Mutating a minibinder against a bacterial thioesterase superfamily protein

The target is a bacterial thioesterase superfamily protein: MIEWDLPNVHHLQVVVPKQAIDVMGHVNNTEYLRFMEQIAWHHTQALGLGWDKYQQLNRGMVARRTEVDYLAPAFEGESLLVGTWIVENDERISITRRYQIIRESDGLTLLRGRTRWVCVALDSGKPRRMPPEFLSGYQLTARED

The starting minibinder is: MLTETEKEILKEFVKILKENPGASMKVILKKMEKYMKKNFGSDWTPIFLIRMYVEALEVVKSQ

This is the structural model for those sequences.
Amino acid sequence: MIEWDLPNVHHLQVVVPKQAIDVMGHVNNTEYLRFMEQIAWHHTQALGLGWDKYQQLNRGMVARRTEVDYLAPAFEGESLLVGTWIVENDERISITRRYQIIRESDGLTLLRGRTRWVCVALDSGKPRRMPPEFLSGYQLTARED
Amino acid sequence: MLTETEKEILKEFVKILKENPGASMKVILKKMEKYMKKNFGSDWTPIFLIRMYVEALEVVKSQ
Repeated sequence: MIEWDLPNVHHLQVVVPKQAIDVMGHVNNTEYLRFMEQIAWHHTQALGLGWDKYQQLNRGMVARRTEVDYLAPAFEGESLLVGTWIVENDERISITRRYQIIRESDGLTLLRGRTRWVCVALDSGKPRRMPPEFLSGYQLTARED
Repeated sequence: MLTETEKEILKEFVKILKENPGASMKVILKKMEKYMKKNFGSDWTPIFLIRMYVEALEVVKSQ
């Protein structure tokens, strides 16, 4: 029933709250971006790169480019599976994530997304090379077709 | 494009930066983290915090 586009997905469940609903009665498109941020952080922690490590290293990741296909609406109270993969790592300053959001009840894909993340120095907000800890931590979780 | 909540957070982060000239990045981020915990509990991520912090840096720089 649940079919992910790629192997080794990192995912979590989100129940759509009332606050995510726009005037049309569906999840606001900006709320999907918030779900994508949530799964990206959850996966980052699972890879051993928590907030304390970011601060210790004076490094963080910021989204530089986001592409999203909104495929179907979601409604208040629905259970969504929000998934991500790391599909590129340039071994310098950036990684690329893919995303898929699936409605749990029927297995329908509601969204496919892609972000390019750039490493920044936290003290300046400017791009900076990933430290060794990020290079080893942000390993590819899947290759694209 | 910022949501209304994000605009409110950005205003506060800019205020924190302006009120604490010369403070270290760790002090600044701790103050921002404290604001987020007070007003949003656990309903935020460090990725979100970093994004808003970087935007606040750009706003202060442009003024």

All structures here, and all gains, losses and ties in binding, are computed rather than measured.

Relative to the starting design, our first parent, P46L+K61Q is predicted to bind far worse. The binder's Pro46, in helix 3, rests against target Trp41 and Trp51, while its Lys61 lies near the similarly charged target Lys126. The candidate has no reliable bound structure. Removing a charge repulsion seems harmless, so the lost proline is the likelier culprit, though neither mutation is tested alone.

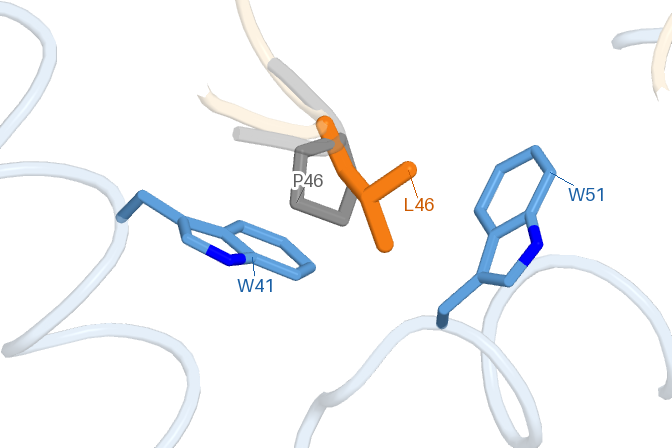
P46L beside target Trp41 and Trp51, with the old side chain gray, the new one orange and target residues blue. Only one of the repeated predictions is pictured each time, with dashes for its possible hydrogen bonds; the discussion ignores those that don't recur across predictions.

Once Y53P+K61F is introduced, the modelled interaction weakens sharply. Binder Tyr53 normally hydrogen bonds to the backbone of target Leu122. Proline cannot reproduce that side-chain chemistry and may distort helix 3, but the candidate's placement is too uncertain to confirm this or to judge its Phe61.

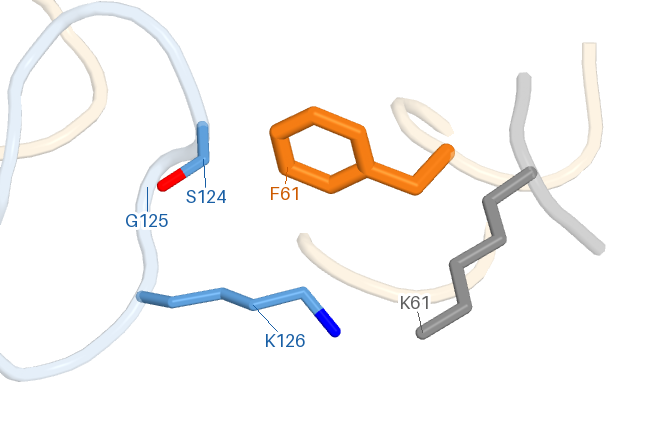
K61F, with the candidate laid onto the parent's pose, near target Ser124, Gly125 and Lys126.

E33S+Y53W leaves the binder's predicted hold much looser than the parent's. Binder Glu33, in helix 2, lies against target Trp51 and hydrogen bonds to it. Serine may be too short to do this, and tryptophan lacks the hydroxyl of the binder's Tyr53. No convincing complex emerges to show which loss matters.

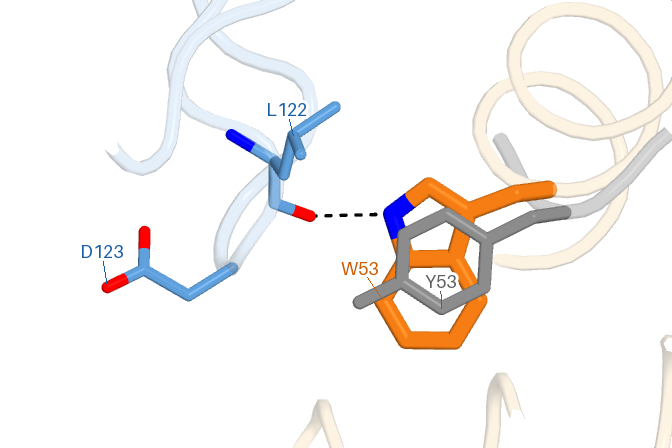
Y53W next to target Leu122 and Asp123.

Compared with the parent, I47M+I50M probably binds far worse. At binder position 47, methionine keeps target Ala40, Trp41 and Trp117 but loses Glu37. At position 50 it keeps target Trp51, Tyr54 and Leu122 and adds Gly60. Such small contact changes hardly explain the drop; perhaps flexible methionines fit this largely hydrophobic surface less snugly than branched side chains.

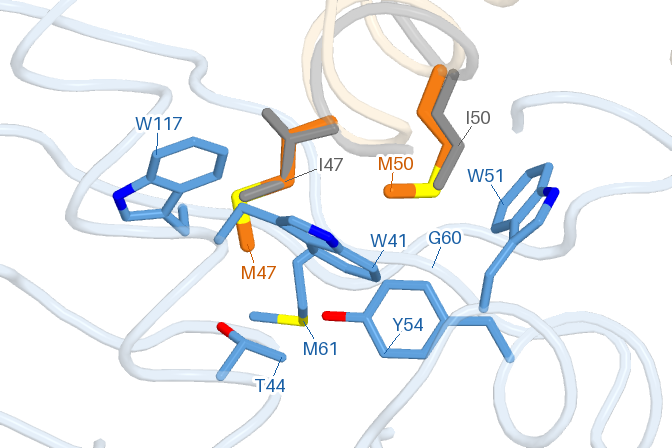
I47M+I50M among target Trp41, Trp51, Tyr54, Gly60 and Trp117.

With E33I+T45Y+F48R, the computed interaction weakens greatly. Isoleucine cannot make the binder's Glu33 hydrogen bond to target Trp51, and tyrosine adds bulk where the loop residue Thr45 meets target Trp41. Binder Phe48 only grazes target Glu37. An arginine there might pair with the acid, but the candidate cannot be placed well enough to tell.

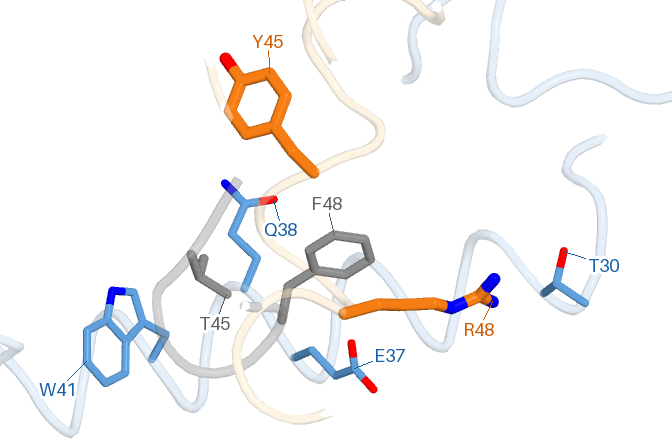
T45Y and F48R near target Glu37, Gln38 and Trp41.

K26R+L29F+R51Q makes the predicted hold tighter. In helix 2, binder Leu29 touched only target Trp51, whereas the larger Phe29 also reaches Gln55 and Leu122. Binder Gln51 trades arginine's salt bridge with target Glu37 for contact with Val62 and a hydrogen bond to the Ala63 backbone. That glutamate now hydrogen bonds to binder Thr45 and meets binder Phe48. The binder's Arg26 makes no lasting contact, and its Ile47 slips off target Ala40. Broader packing plausibly helps, but the credit belongs to the set, which becomes the parent.

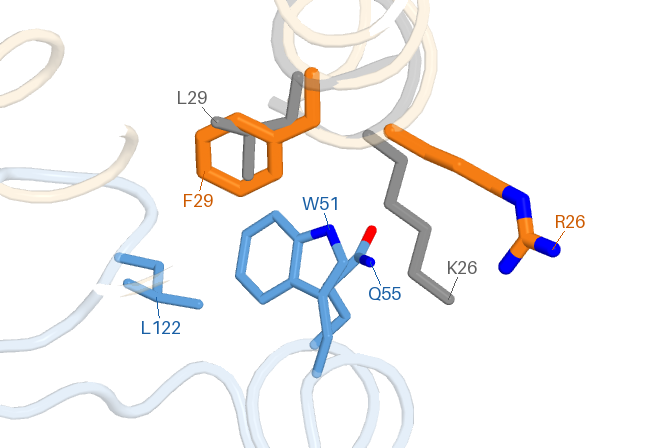
L29F and K26R with target Trp51, Gln55 and Leu122.

Against this new parent, F48T+Q51F is expected to bind worse. Binder Thr48 hydrogen bonds to target Glu37 where phenylalanine leaned on it, and binder Ile47 regains target Ala40. However, binder Phe51 finds no stable partner, giving up target Val62 and Ala63. The ring may fit poorly there, or the one at position 48 may be missed.

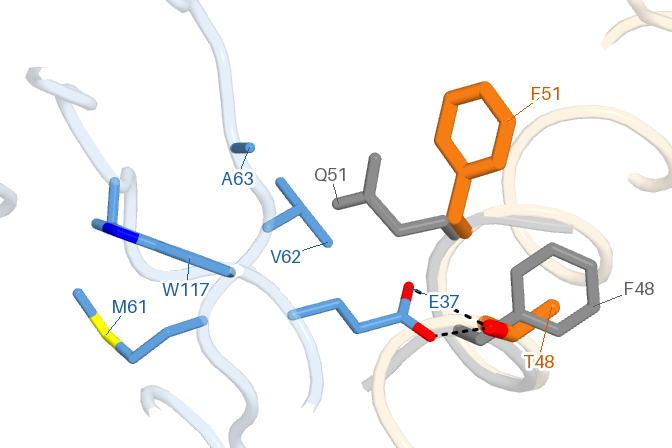
F48T+Q51F near target Glu37, Val62 and Ala63.

When Q51Y+Y53R goes in, the predicted interaction becomes much weaker. Both replaced binder residues hydrogen bond to the target's backbone, Gln51 at Ala63 and Tyr53 at Leu122. There is no trustworthy pose to inspect, although another setback with an aromatic residue at binder position 51 suggests that rings are unwelcome there.

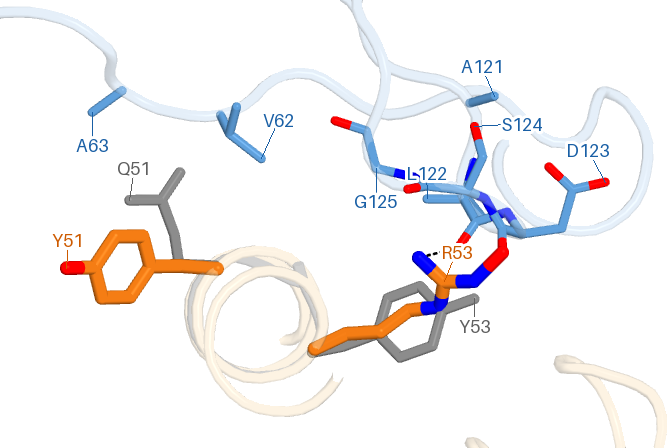
Q51Y+Y53R with target Val62, Ala63 and the stretch from Ala121 to Gly125.

F48L+Q51R leaves the modelled grip far looser. The restored binder Arg51 returns to its salt bridge with target Glu37, which binder Leu48 only brushes. Meanwhile, binder Thr45 loses its hydrogen bond to that glutamate, and binder Phe29 loses target Gln55 and Leu122. An attractive charge pair may thus come at the expense of fit elsewhere.

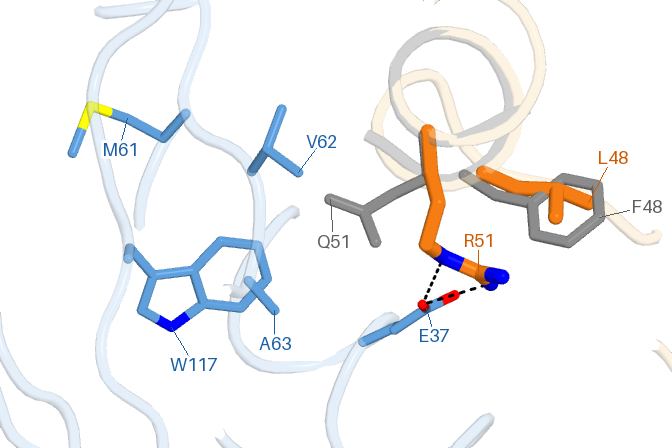
F48L+Q51R beside target Glu37, Val62 and Ala63.

Relative to the parent, P46A+I50L is predicted to bind far worse. Binder Ala46 still touches target Trp41 and Trp51, but binder Leu50 leaves that second tryptophan for target Gly60 and Val62. The binder's Glu33 also stops packing against it, and Thr45 loses its bond to target Glu37. A new hydrogen bond from binder Lys61 to the target's Ser124 backbone apparently cannot make up for these losses.

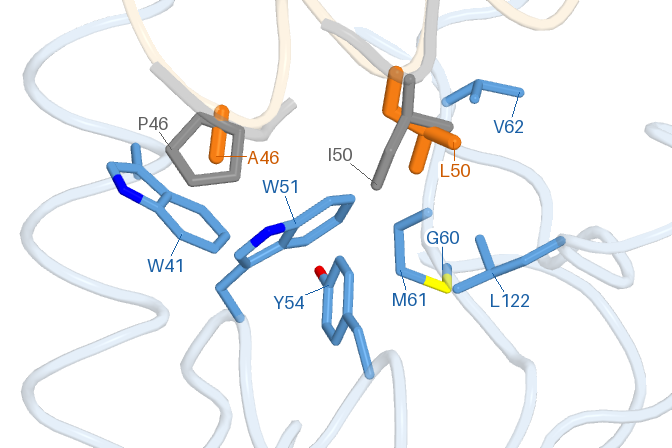
P46A+I50L among target Trp41, Trp51, Tyr54, Gly60, Val62 and Leu122.

Once F29L+Y53R is introduced, the computed interaction stays about as strong, and the parent is kept. Binder Leu29 holds target Trp51 and Gln55 but loses Leu122, and binder Val54 leaves target Gly125. Binder Arg53 gives up tyrosine's packing yet hydrogen bonds to the backbones of target Leu122 and Asp123, which may compensate. Its tolerance here points toward Tyr51 as the problem in Q51Y+Y53R.

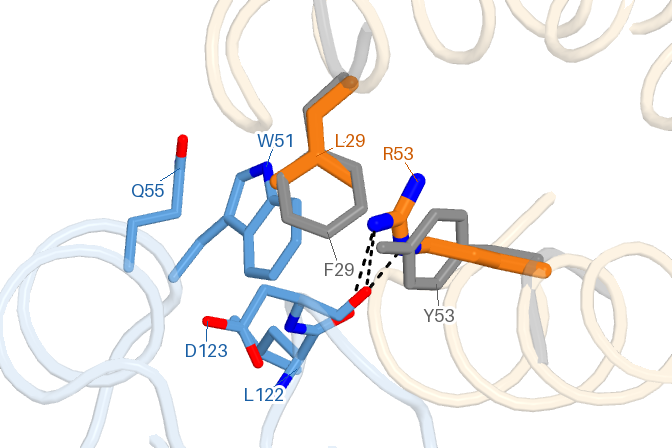
F29L+Y53R with target Trp51, Gln55, Leu122 and Asp123.

M52I+K61R tightens the predicted hold. Binder position 52 has no consistent target contact before or after. Binder Arg61 still lies near the positive target Lys126, but now hydrogen bonds to the Ser124 backbone, a job suited to its long, donor-rich side chain. That is the likelier source of the gain, though an indirect effect of M52I is possible. The bond from binder Thr45 to target Glu37 drops out in this model. Both mutations carry forward.

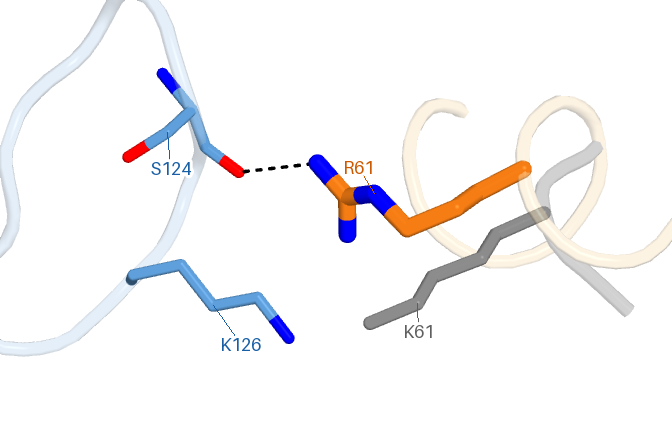
K61R beside target Ser124 and Lys126.

Compared with that updated parent, M25P+I47L is expected to bind better. Binder Leu47 retains target Glu37, Ala40, Trp41 and Trp117 and adds Tyr54 and Met61. Leucine branches farther from the backbone than isoleucine, which may let it fill this hydrophobic patch more fully. In helix 2, binder Pro25 keeps target Asp123 but sheds methionine's contacts with Asn58 and Leu122. The two effects are not separated, and this candidate becomes the parent.

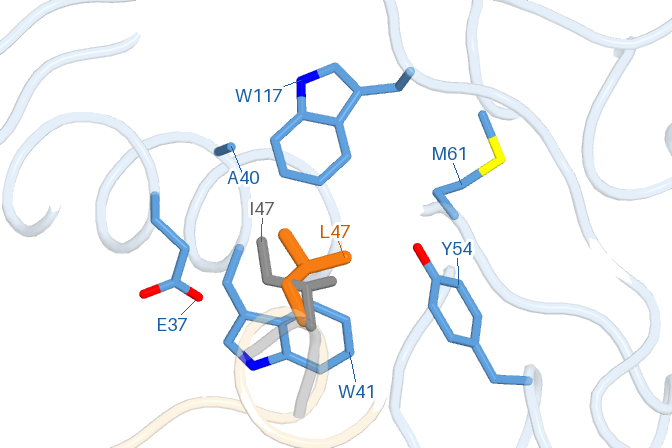
I47L among target Glu37, Ala40, Trp41, Tyr54, Met61 and Trp117.

With D43E+Q51M, the modelled interaction persists essentially unaltered, so the parent stays. In the binder's loop, Glu43 preserves aspartate's salt bridge with target Arg34. Binder Met51 loses the contacts with target Val62 and Ala63 at little apparent cost, suggesting that avoiding an awkward side chain here matters more than glutamine's hydrogen bond.

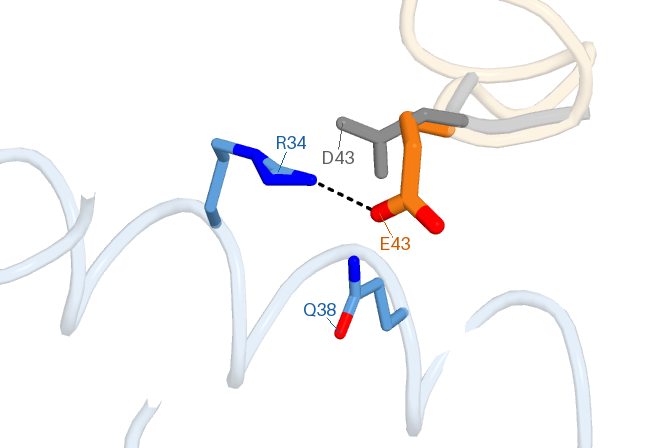
D43E near target Arg34 and Gln38.

T45I+L47M leaves the predicted hold much looser. In the current parent, binder Thr45 again hydrogen bonds to target Glu37; isoleucine cannot, and it also loses target Gln38. Binder Met47 gives up target Glu37, Tyr54 and Met61. Farther away, the binder's Phe29 and Glu33 lose packing, although its Pro25 gains target Leu122. Methionine at position 47 again looks suspect, but both times it has a companion mutation.

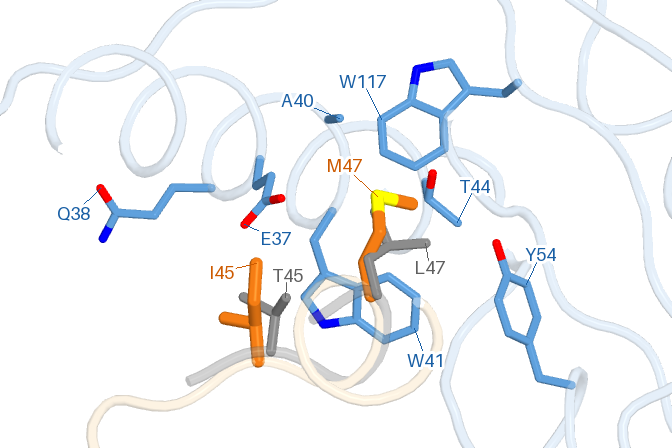
T45I+L47M with target Glu37, Gln38, Trp41, Tyr54 and Trp117.

Relative to the parent, F29L+L47N is computed to bind far worse. Binder Asn47 retains only target Trp41 and Trp117. The binder's Leu29 loses target Gln55 and Leu122 and scarcely reaches Trp51, which binder Leu49 also leaves. Since F29L was tolerated alongside Y53R, the likelier cause is a polar amide in a mostly hydrophobic site.

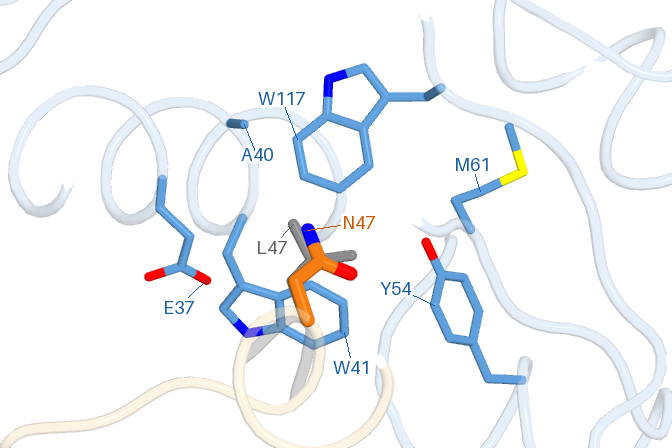
L47N among target Glu37, Ala40, Trp41, Tyr54, Met61 and Trp117.

The best design overall carries M25P+K26R+L29F+I47L+R51Q+M52I+K61R. Its interface is modelled with confidence, and it is predicted to bind far better than the starting design.

Its sequence is: MLTETEKEILKEFVKILKENPGASPRVIFKKMEKYMKKNFGSDWTPLFLIQIYVEALEVVRSQ

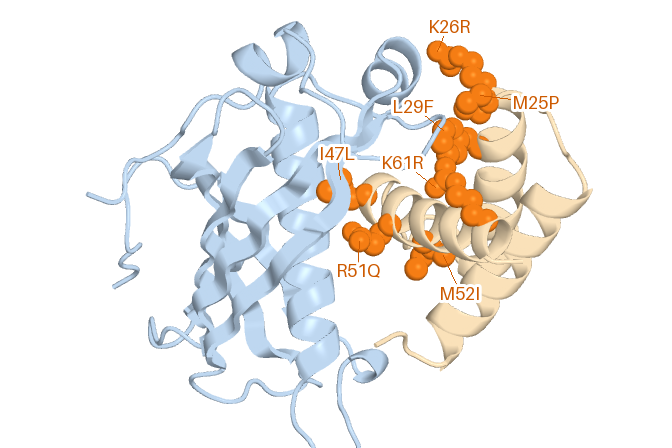
The whole final complex, with the target pale blue, the binder pale orange and side chains that differ from the start as orange spheres.

The predictions favor a binder that closely fits the target's hydrophobic surface around Trp41, Trp51, Tyr54 and Trp117. Helix 3 supplies most of that fit through Pro46, Leu47, Leu49 and Ile50. Shape seems to matter as much as hydrophobicity, since swapping isoleucine for leucine accompanies a gain at position 47 and a large loss at 50. From helix 2, binder Phe29 and Glu33 cover target Trp51, with leucine at 29 acceptable in some settings.

Around this core, the models favor polar partners: an acid at binder position 43 for target Arg34, threonine at 45 for target Glu37, and hydrogen bond donors for the backbone of the target's Leu122 to Ser124 loop. Tyrosine, or possibly arginine, serves at binder position 53, and arginine at 61. Position 51 accepts glutamine or methionine.

Because every candidate combines mutations, the warnings for single positions are inferences. The predictions lean against methionine or asparagine at binder position 47, aromatic rings or arginine at 51, and proline or tryptophan at 53. They also discourage replacing the binder's Glu33, Thr45, Pro46 or Ile50, all of which sit against the target's tryptophans.